The target was a sulfurtransferase from Gammaproteobacteria.

Target sequence: MLNSVLEVNENSIRIDHEGYLLEPSDWDRDVAQAIANKEGIEMTDDVWEVVMFVRDHFDVNQCIPEHRRLLQALRKKYGKEKATRRYIYDMFPYGYGQQACKIAGMRVPLKLLLDL

Starting nanobody (VHH) sequence: QVQLVETGGGLVQAGGSLRLSCAASGRTKDLYRMAWFRQAPGTEREFVALISYLDVIAYADSVKGRFVISRDNDKNMAYLQMNSLKSEDTAIYYCGAAEPGRPGRRRRDYGYGYWGQGTQVTVSS

This is the structural model for those sequences.
Amino acid sequence: MLNSVLEVNENSIRIDHEGYLLEPSDWDRDVAQAIANKEGIEMTDDVWEVVMFVRDHFDVNQCIPEHRRLLQALRKKYGKEKATRRYIYDMFPYGYGQQACKIAGMRVPLKLLLDL
Amino acid sequence: QVQLVETGGGLVQAGGSLRLSCAASGRTKDLYRMAWFRQAPGTEREFVALISYLDVIAYADSVKGRFVISRDNDKNMAYLQMNSLKSEDTAIYYCGAAEPGRPGRRRRDYGYGYWGQGTQVTVSS
């Protein structure tokens, strides 16, 4: 009841009741794919790019990037059309914080969940 | 396949500057992270700086404030501007690159699967 497991390559990876990874060091590409499958998210190249941005930002800054930070990065690389909350919502129907960060193995603070 | 070629190394006096370049060719759309490492004789290869595809940047403490990493995604180039060089910066500098979603080690090495040949930087007194 309290915690569940995610089956990845014959390994049982611990997740909480909401599907967030419990041990950050358990994360790898296969774990991310398994979480995405549970979320109904296809891991396209564009989706992977967002997930890796979250991971890289956390590695460097020790915090989950705000949605605004992601949009700034996308604008710099791709221009205005991909730098919108609509573009992100199309990839992650339940939001950046709830889905993108979960797939990246990160538990989000409340303010990122509100910044859908 | 991706090939990486470093240029810009050379001999420079302490306090001077050099700019290293890393040109990527081949299937470069898959590169999400580029990095510089260095290795002096008798030491292990050490991390210098990284830059991700969406410009997340980190530096080793030993170079922070003196080195600036950048990239030009249109040209598939990464650059390392090295300022205020010291003798302890003498090393072979290597460019490395990693693909999106590539399985990494659990701790530090994100699986840099592509490496250049290295370029020598020598800082004289």
């Amino acid at each position: 009841m309290l915690n569940s497991v995610l089956e990845v390559n014959e390994n049982s990876i611990r997740i909480d009741h909401e599907g967030y990874l419990l041990e950050p060091s358990d994360w790898d590409r296969d774990v991310a794919q398994a979480i995405a499958n549970k979320e109904g998210i296809e891991m396209t190249d564009d989706v992977w790019e967002v997930v890796m941005f979250v991971r890289d930002h956390f590695d460097v800054n020790q915090c989950i990037p705000e949605h605004r930070r992601l949009l700034q990065a996308l604008r710099k690389k791709y221009g205005k059309e991909k730098a919108t909350r609509r573009y992100i919502y199309d990839m992650f129907p339940y939001g950046y914080g709830q889905q993108a960060c979960k797939i990246a193995g990160m538990r989000v603070p409340l303010k990122l969940l509100l910044d859908l | 396949q991706v090939q990486l070629v470093e240029t810009g190394g050379g001999l420079v006096q302490a306090g001077g500057s050099l700019r290293l370049s890393c040109a990527a060719s081949g299937r470069t759309k898959d590169l999400y992270r580029m990095a510089w490492f260095r290795q002096a004789p008798g030491t292990e290869r050490e991390f210098v700086a990284l830059i991700s595809y969406l410009d997340v940047i980190a530096y080793a403490d030993s170079v922070k404030g003196r080195f600036v990493i950048s990239r030009d995604n249109d040209k598939n180039m990464a650059y390392l501007q090295m300022n205020s060089l010291k003798s302890e910066d003498t090393a072979i500098y290597y460019c490395g690159a990693a693909e999106p979603g590539r399985p990494g080690r659990r701790r530090r090495d994100y699986g840099y699967g592509y490496w250049g040949q290295g370029t020598q930087v020598t800082v004289s007194s």

All structures were computed, and every effect on binding is a prediction drawn from them rather than a measurement.

## Candidate 1: Y53K

Against the target, the Y53K variant was predicted to perform better than the starting design. In the binder's CDR2, Y53 had rested against the target's helical residues E49 and K77, whereas lysine only grazed these and Y78. The lighter contact did not explain the gain, although a positive charge near E49 may have helped. This candidate became the parent, the design on which further mutations were made.

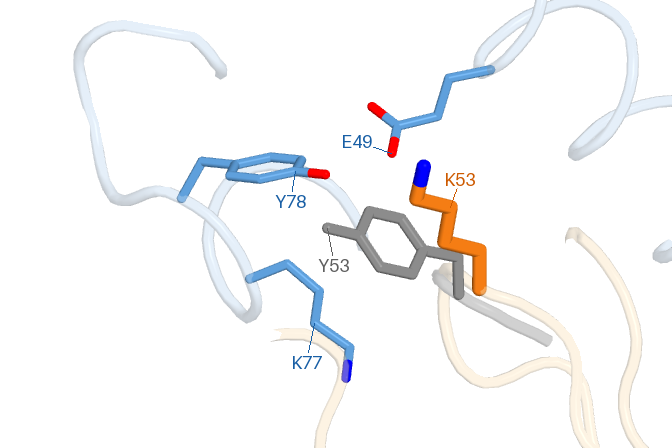
Y53K beside target E49, K77 and Y78, with the old side chain gray, the new one orange and target residues blue. The close-ups each come from a single predicted structure, whose polar contacts are dashed; some don't hold up in repeat predictions, and the text doesn't count them.

## Candidate 2: V56S

With V56S, binding was expected to be far poorer than the parent's. V56 in CDR2 had packed against target F53, D56, H57 and V60, along one face of a helix, and the serine variant could not be placed reliably on the target. A small hydroxyl-bearing side chain probably could not replace valine's branched nonpolar surface. Valine was kept.

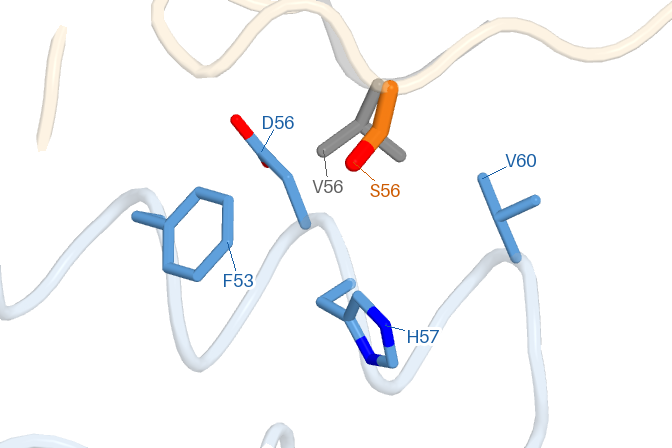
V56S, laid onto the parent's pose, with target F53, D56, H57 and V60.

## Candidate 3: G101R

The binding prediction for G101R was essentially no change. In CDR3, G101 had formed a backbone-to-backbone hydrogen bond with target R29, while arginine merely brushed target W27, D28 and R29. Among other shifts, binder D30 left the like charge of target D45 for a salt bridge with R29, and binder P100 and P103 settled against the target's W27 and D28, respectively. Gains and losses may have cancelled, and the parent stood.

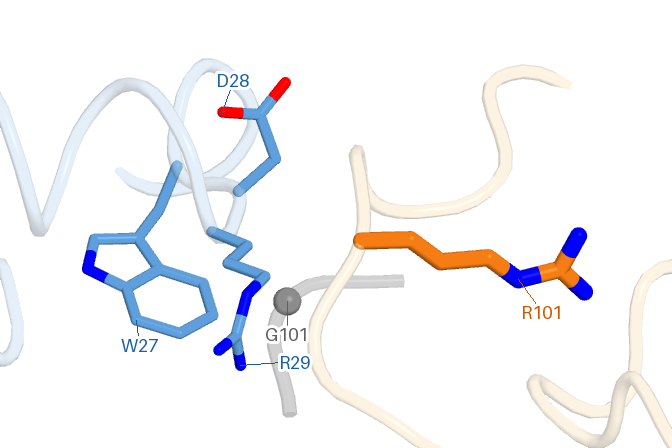
G101R with target W27, D28 and R29.

## Candidate 4: D55N

The D55N variant was predicted to perform worse than the parent. D55 in CDR2 had lain against target K77 and formed a salt bridge with it, but asparagine held no lasting contact. Because the two side chains are similar in shape, the likely cost was losing the charge with nothing to compensate. The mutation was dropped.

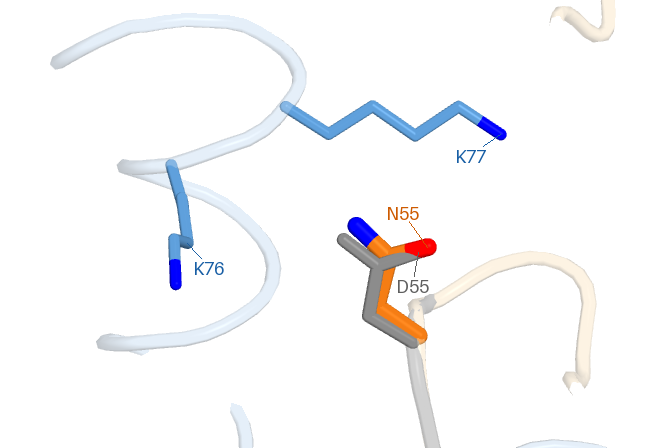
D55N with target K76 and K77.

## Candidate 5: Y32N

Once Y32N was made, binding was expected to be better. The CDR1 tyrosine had spread across target W48, E49 and M52; asparagine stayed against M52 and added a hydrogen bond to target D56. Binder D30 also lost its unfavorable proximity to target D45, while binder L54 lost contact with target A73. The polar bond and reduced repulsion may have outweighed the lost packing. Y32N joined Y53K in the parent.

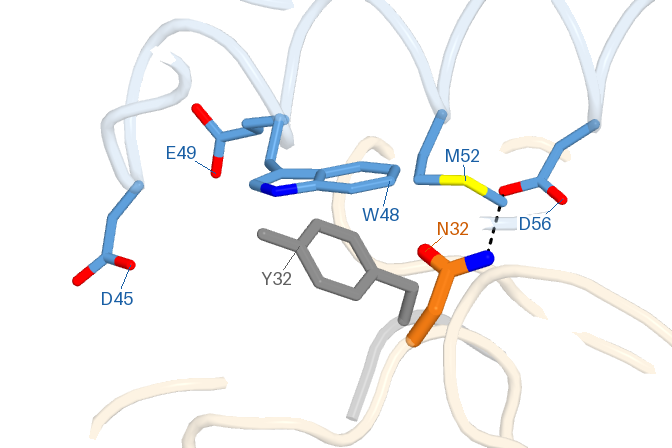
Y32N with target D45, W48, E49, M52 and D56.

## Candidate 6: R33E

The computed binding call for R33E was a large loss. R33 in CDR1 had formed salt bridges with target D56 and D59, about a helical turn apart. Glutamate put a negative charge beside those same carboxylates, presumably turning attraction into repulsion. Arginine was retained.

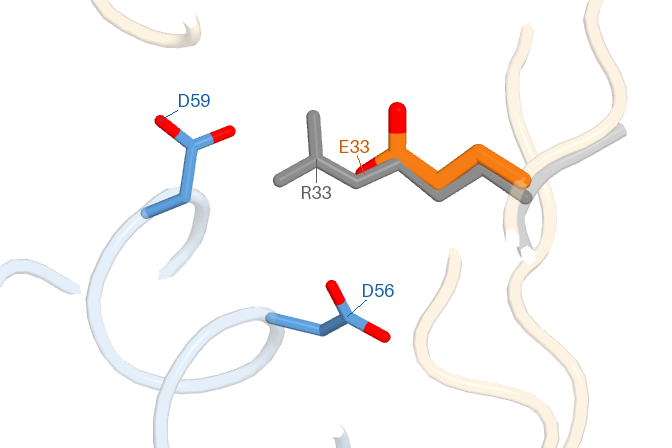
R33E with target D56 and D59.

## Candidate 7: G101S

Against the target, the G101S variant was modelled as performing worse than the parent. Glycine had made only glancing contact with target W27, D28, R29 and M52, and serine skimmed just W27 and D28. Binder P100 gained contact with target R29, and binder P103 with target S25 and D26. These changes suggested a shifted CDR3 but did not clearly explain the loss. Glycine stayed.

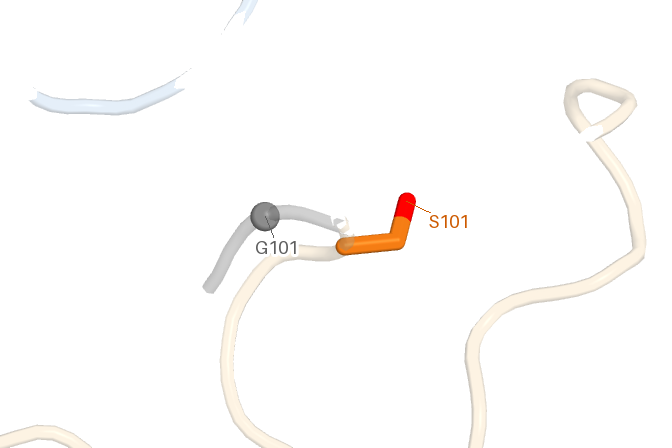
G101S, with the parent laid onto the new pose and no target residue near enough to draw.

## Candidate 8: S52R, V56L and A58P

With S52R, V56L and A58P made together, binding was expected to be much poorer. In the parent's CDR2, S52 had met target D56, A58 had met target V60, and V56 had touched both along with target F53 and H57. No dependable bound arrangement emerged for the variant. Larger side chains may have crowded the helix, or proline may have distorted the binder's backbone, but no single mutation could be blamed. None was kept.

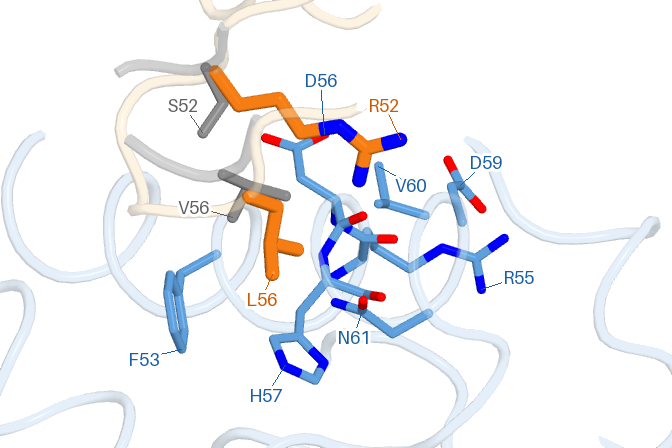
V56L and S52R, laid onto the parent's pose, with target residues including F53, D56, H57, D59 and V60.

## Candidate 9: L54F

The binding prediction for L54F was a large loss. L54 in CDR2 had nestled among the target's helical residues E49, F53, L74 and K77, and with phenylalanine the binder's placement became uncertain. Since both side chains are hydrophobic, the site appeared to select for shape as well, perhaps leaving too little room for a rigid ring. Leucine remained.

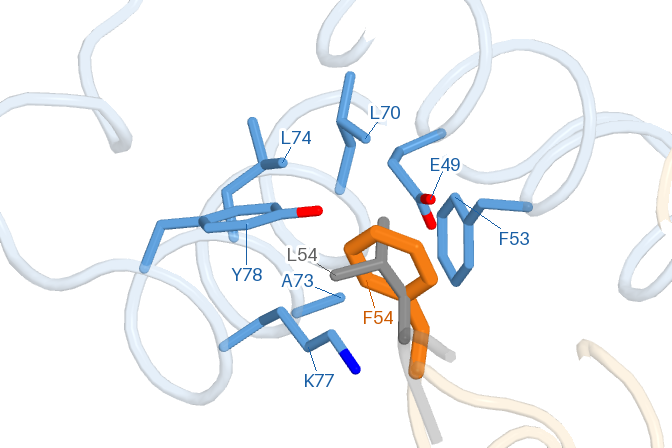
L54F among target residues including E49, F53, A73, L74 and K77.

## Candidate 10: A58G

The A58G variant was predicted to outperform the parent. Removing the methyl group reduced this CDR2 residue's packing against target V60 to a light touch, while binder R33 gained packing against its salt-bridge partner, target D56. The extra room or backbone freedom may have let neighboring residues sit more closely on the helix. A58G was carried forward with Y32N and Y53K.

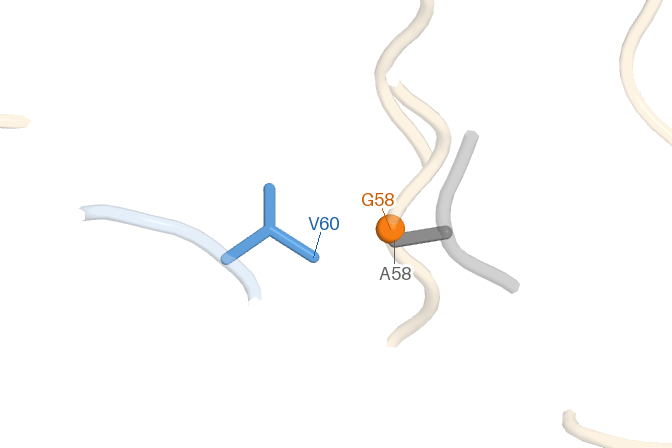
A58G with target V60.

## Candidate 11: P103S

With P103S, binding was expected to be comparable to the parent's. Neither proline nor serine at this CDR3 position touched the target consistently, so there was probably little to gain or lose. The parent kept its proline.

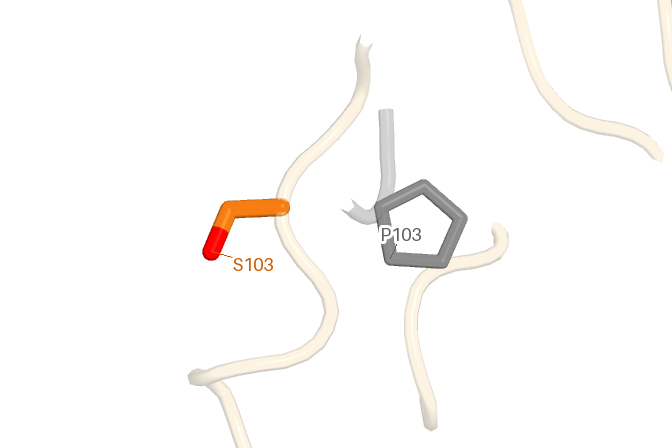
P103S, with no target residue near enough to draw.

## Candidate 12: L54K

The computed call for L54K was a large loss of binding. Where leucine had fitted against target E49, F53, L74 and K77, the lysine variant found no convincing position. Although E49 offered an opposite charge, burying an ammonium group beside F53 and L74, close to K77, was probably costly. Together with L54F, this pointed to a need for a compact nonpolar side chain, and leucine again stayed.

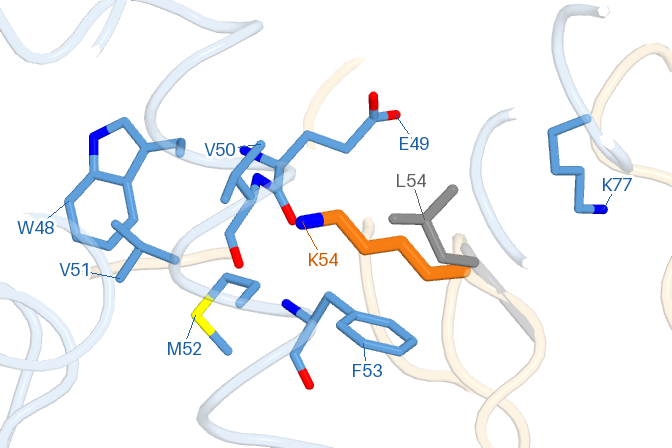
L54K, laid onto the parent's pose, with target residues including E49, M52, F53 and K77.

## Candidate 13: D55G, P100R and R106Y

Against the target, the variant combining D55G, P100R and R106Y was predicted to perform better than the parent. In CDR2, G55 gave up the aspartate's salt bridges with target K76 and K77. In CDR3, R100 preserved proline's backbone hydrogen bond to target R29 and its packing against target W48 and M52. It also added a salt bridge with target D45, though it brought positive charge near R29.

Also in CDR3, Y106 exchanged the arginine's contact with target S25 for a backbone hydrogen bond to target D59, and binder P103 came to rest on target D28. Given the D55N result, the CDR3 gains may have paid for the lost charge, or glycine may have suited the loop better than asparagine. The contributions could not be separated, and all three mutations entered the parent.

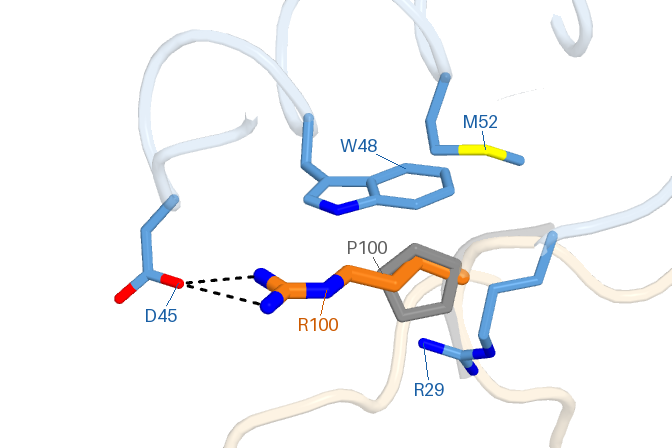
P100R with target R29, D45, W48 and M52.

## Candidate 14: V56Y

Once V56Y was made, binding was expected to be far poorer. Tyrosine in this CDR2 position still lay against target F53, D56 and H57, and even hydrogen-bonded to H57, but it lost valine's contact with target V60. Read alongside V56S, this suggested that a close fit to the helix mattered more than an added polar bond. Valine was retained.

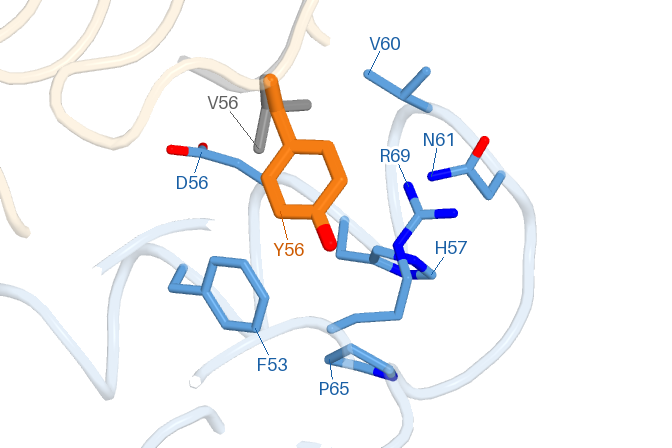
V56Y with target residues including F53, D56, H57 and V60.

## Candidate 15: R100S

The binding prediction for R100S was a large loss. Serine in CDR3 kept contact with target M52 but lost the salt bridge with target D45, the packing against target W48 and the backbone hydrogen bond to target R29. Binder N32 also came away from M52. Arginine's reach and charge thus seemed worth far more than any repulsion from R29, although this comparison was with serine and did not isolate the earlier change from proline. Arginine stayed.

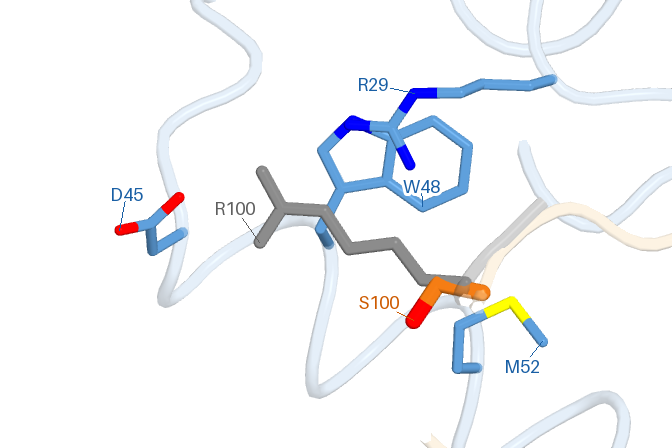
R100S with target R29, D45, W48 and M52.

## The resulting design

The best design overall was candidate 13, carrying Y32N, Y53K, D55G, A58G, P100R and R106Y. It was predicted to bind far better than the starting nanobody, and its interface was modelled with confidence.

Final sequence: QVQLVETGGGLVQAGGSLRLSCAASGRTKDLNRMAWFRQAPGTEREFVALISKLGVIGYADSVKGRFVISRDNDKNMAYLQMNSLKSEDTAIYYCGAAERGRPGRYRRDYGYGYWGQGTQVTVSS

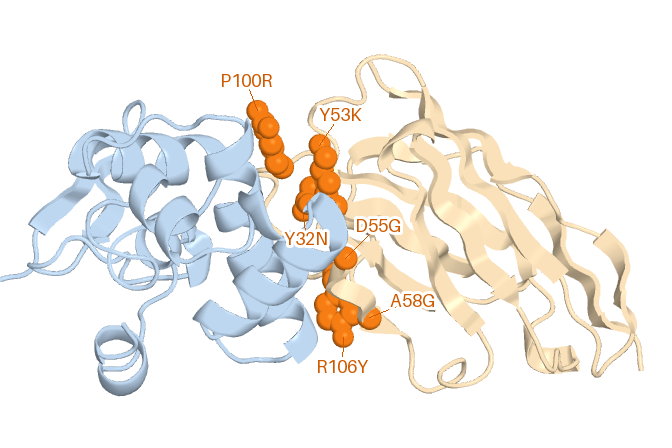
The final complex, with the target pale blue, the binder pale orange and side chains that differ from the start as orange spheres.

## What the predictions favored

The predictions favored a binder that set compact aliphatic side chains against the target's helices: L54 among target E49, F53, A73, L74 and K77, and V56 against target F53, D56, H57 and V60. Around this core, they favored positive charges and hydrogen-bond donors facing the target's acids. Binder R33 paired with target D56 and D59, and binder N32 hydrogen-bonded to D56. Binder R100 reached target D45 while lying across W48 and M52.

Lysine was preferred to tyrosine at binder position 53, and glycine to alanine at 58, although neither made much direct contact. Neither replacement improved on binder G101, whose backbone bonded to target R29 in the final complex.

The changes to avoid in the binder were an aromatic ring at 54 or 56, lysine at 54, a negative charge at 33, and serine at 56, 100 or, less severely, 101. Removing the charge at 55 was disfavored as a lone change to asparagine, and was accepted only as glycine accompanied by the CDR3 mutations.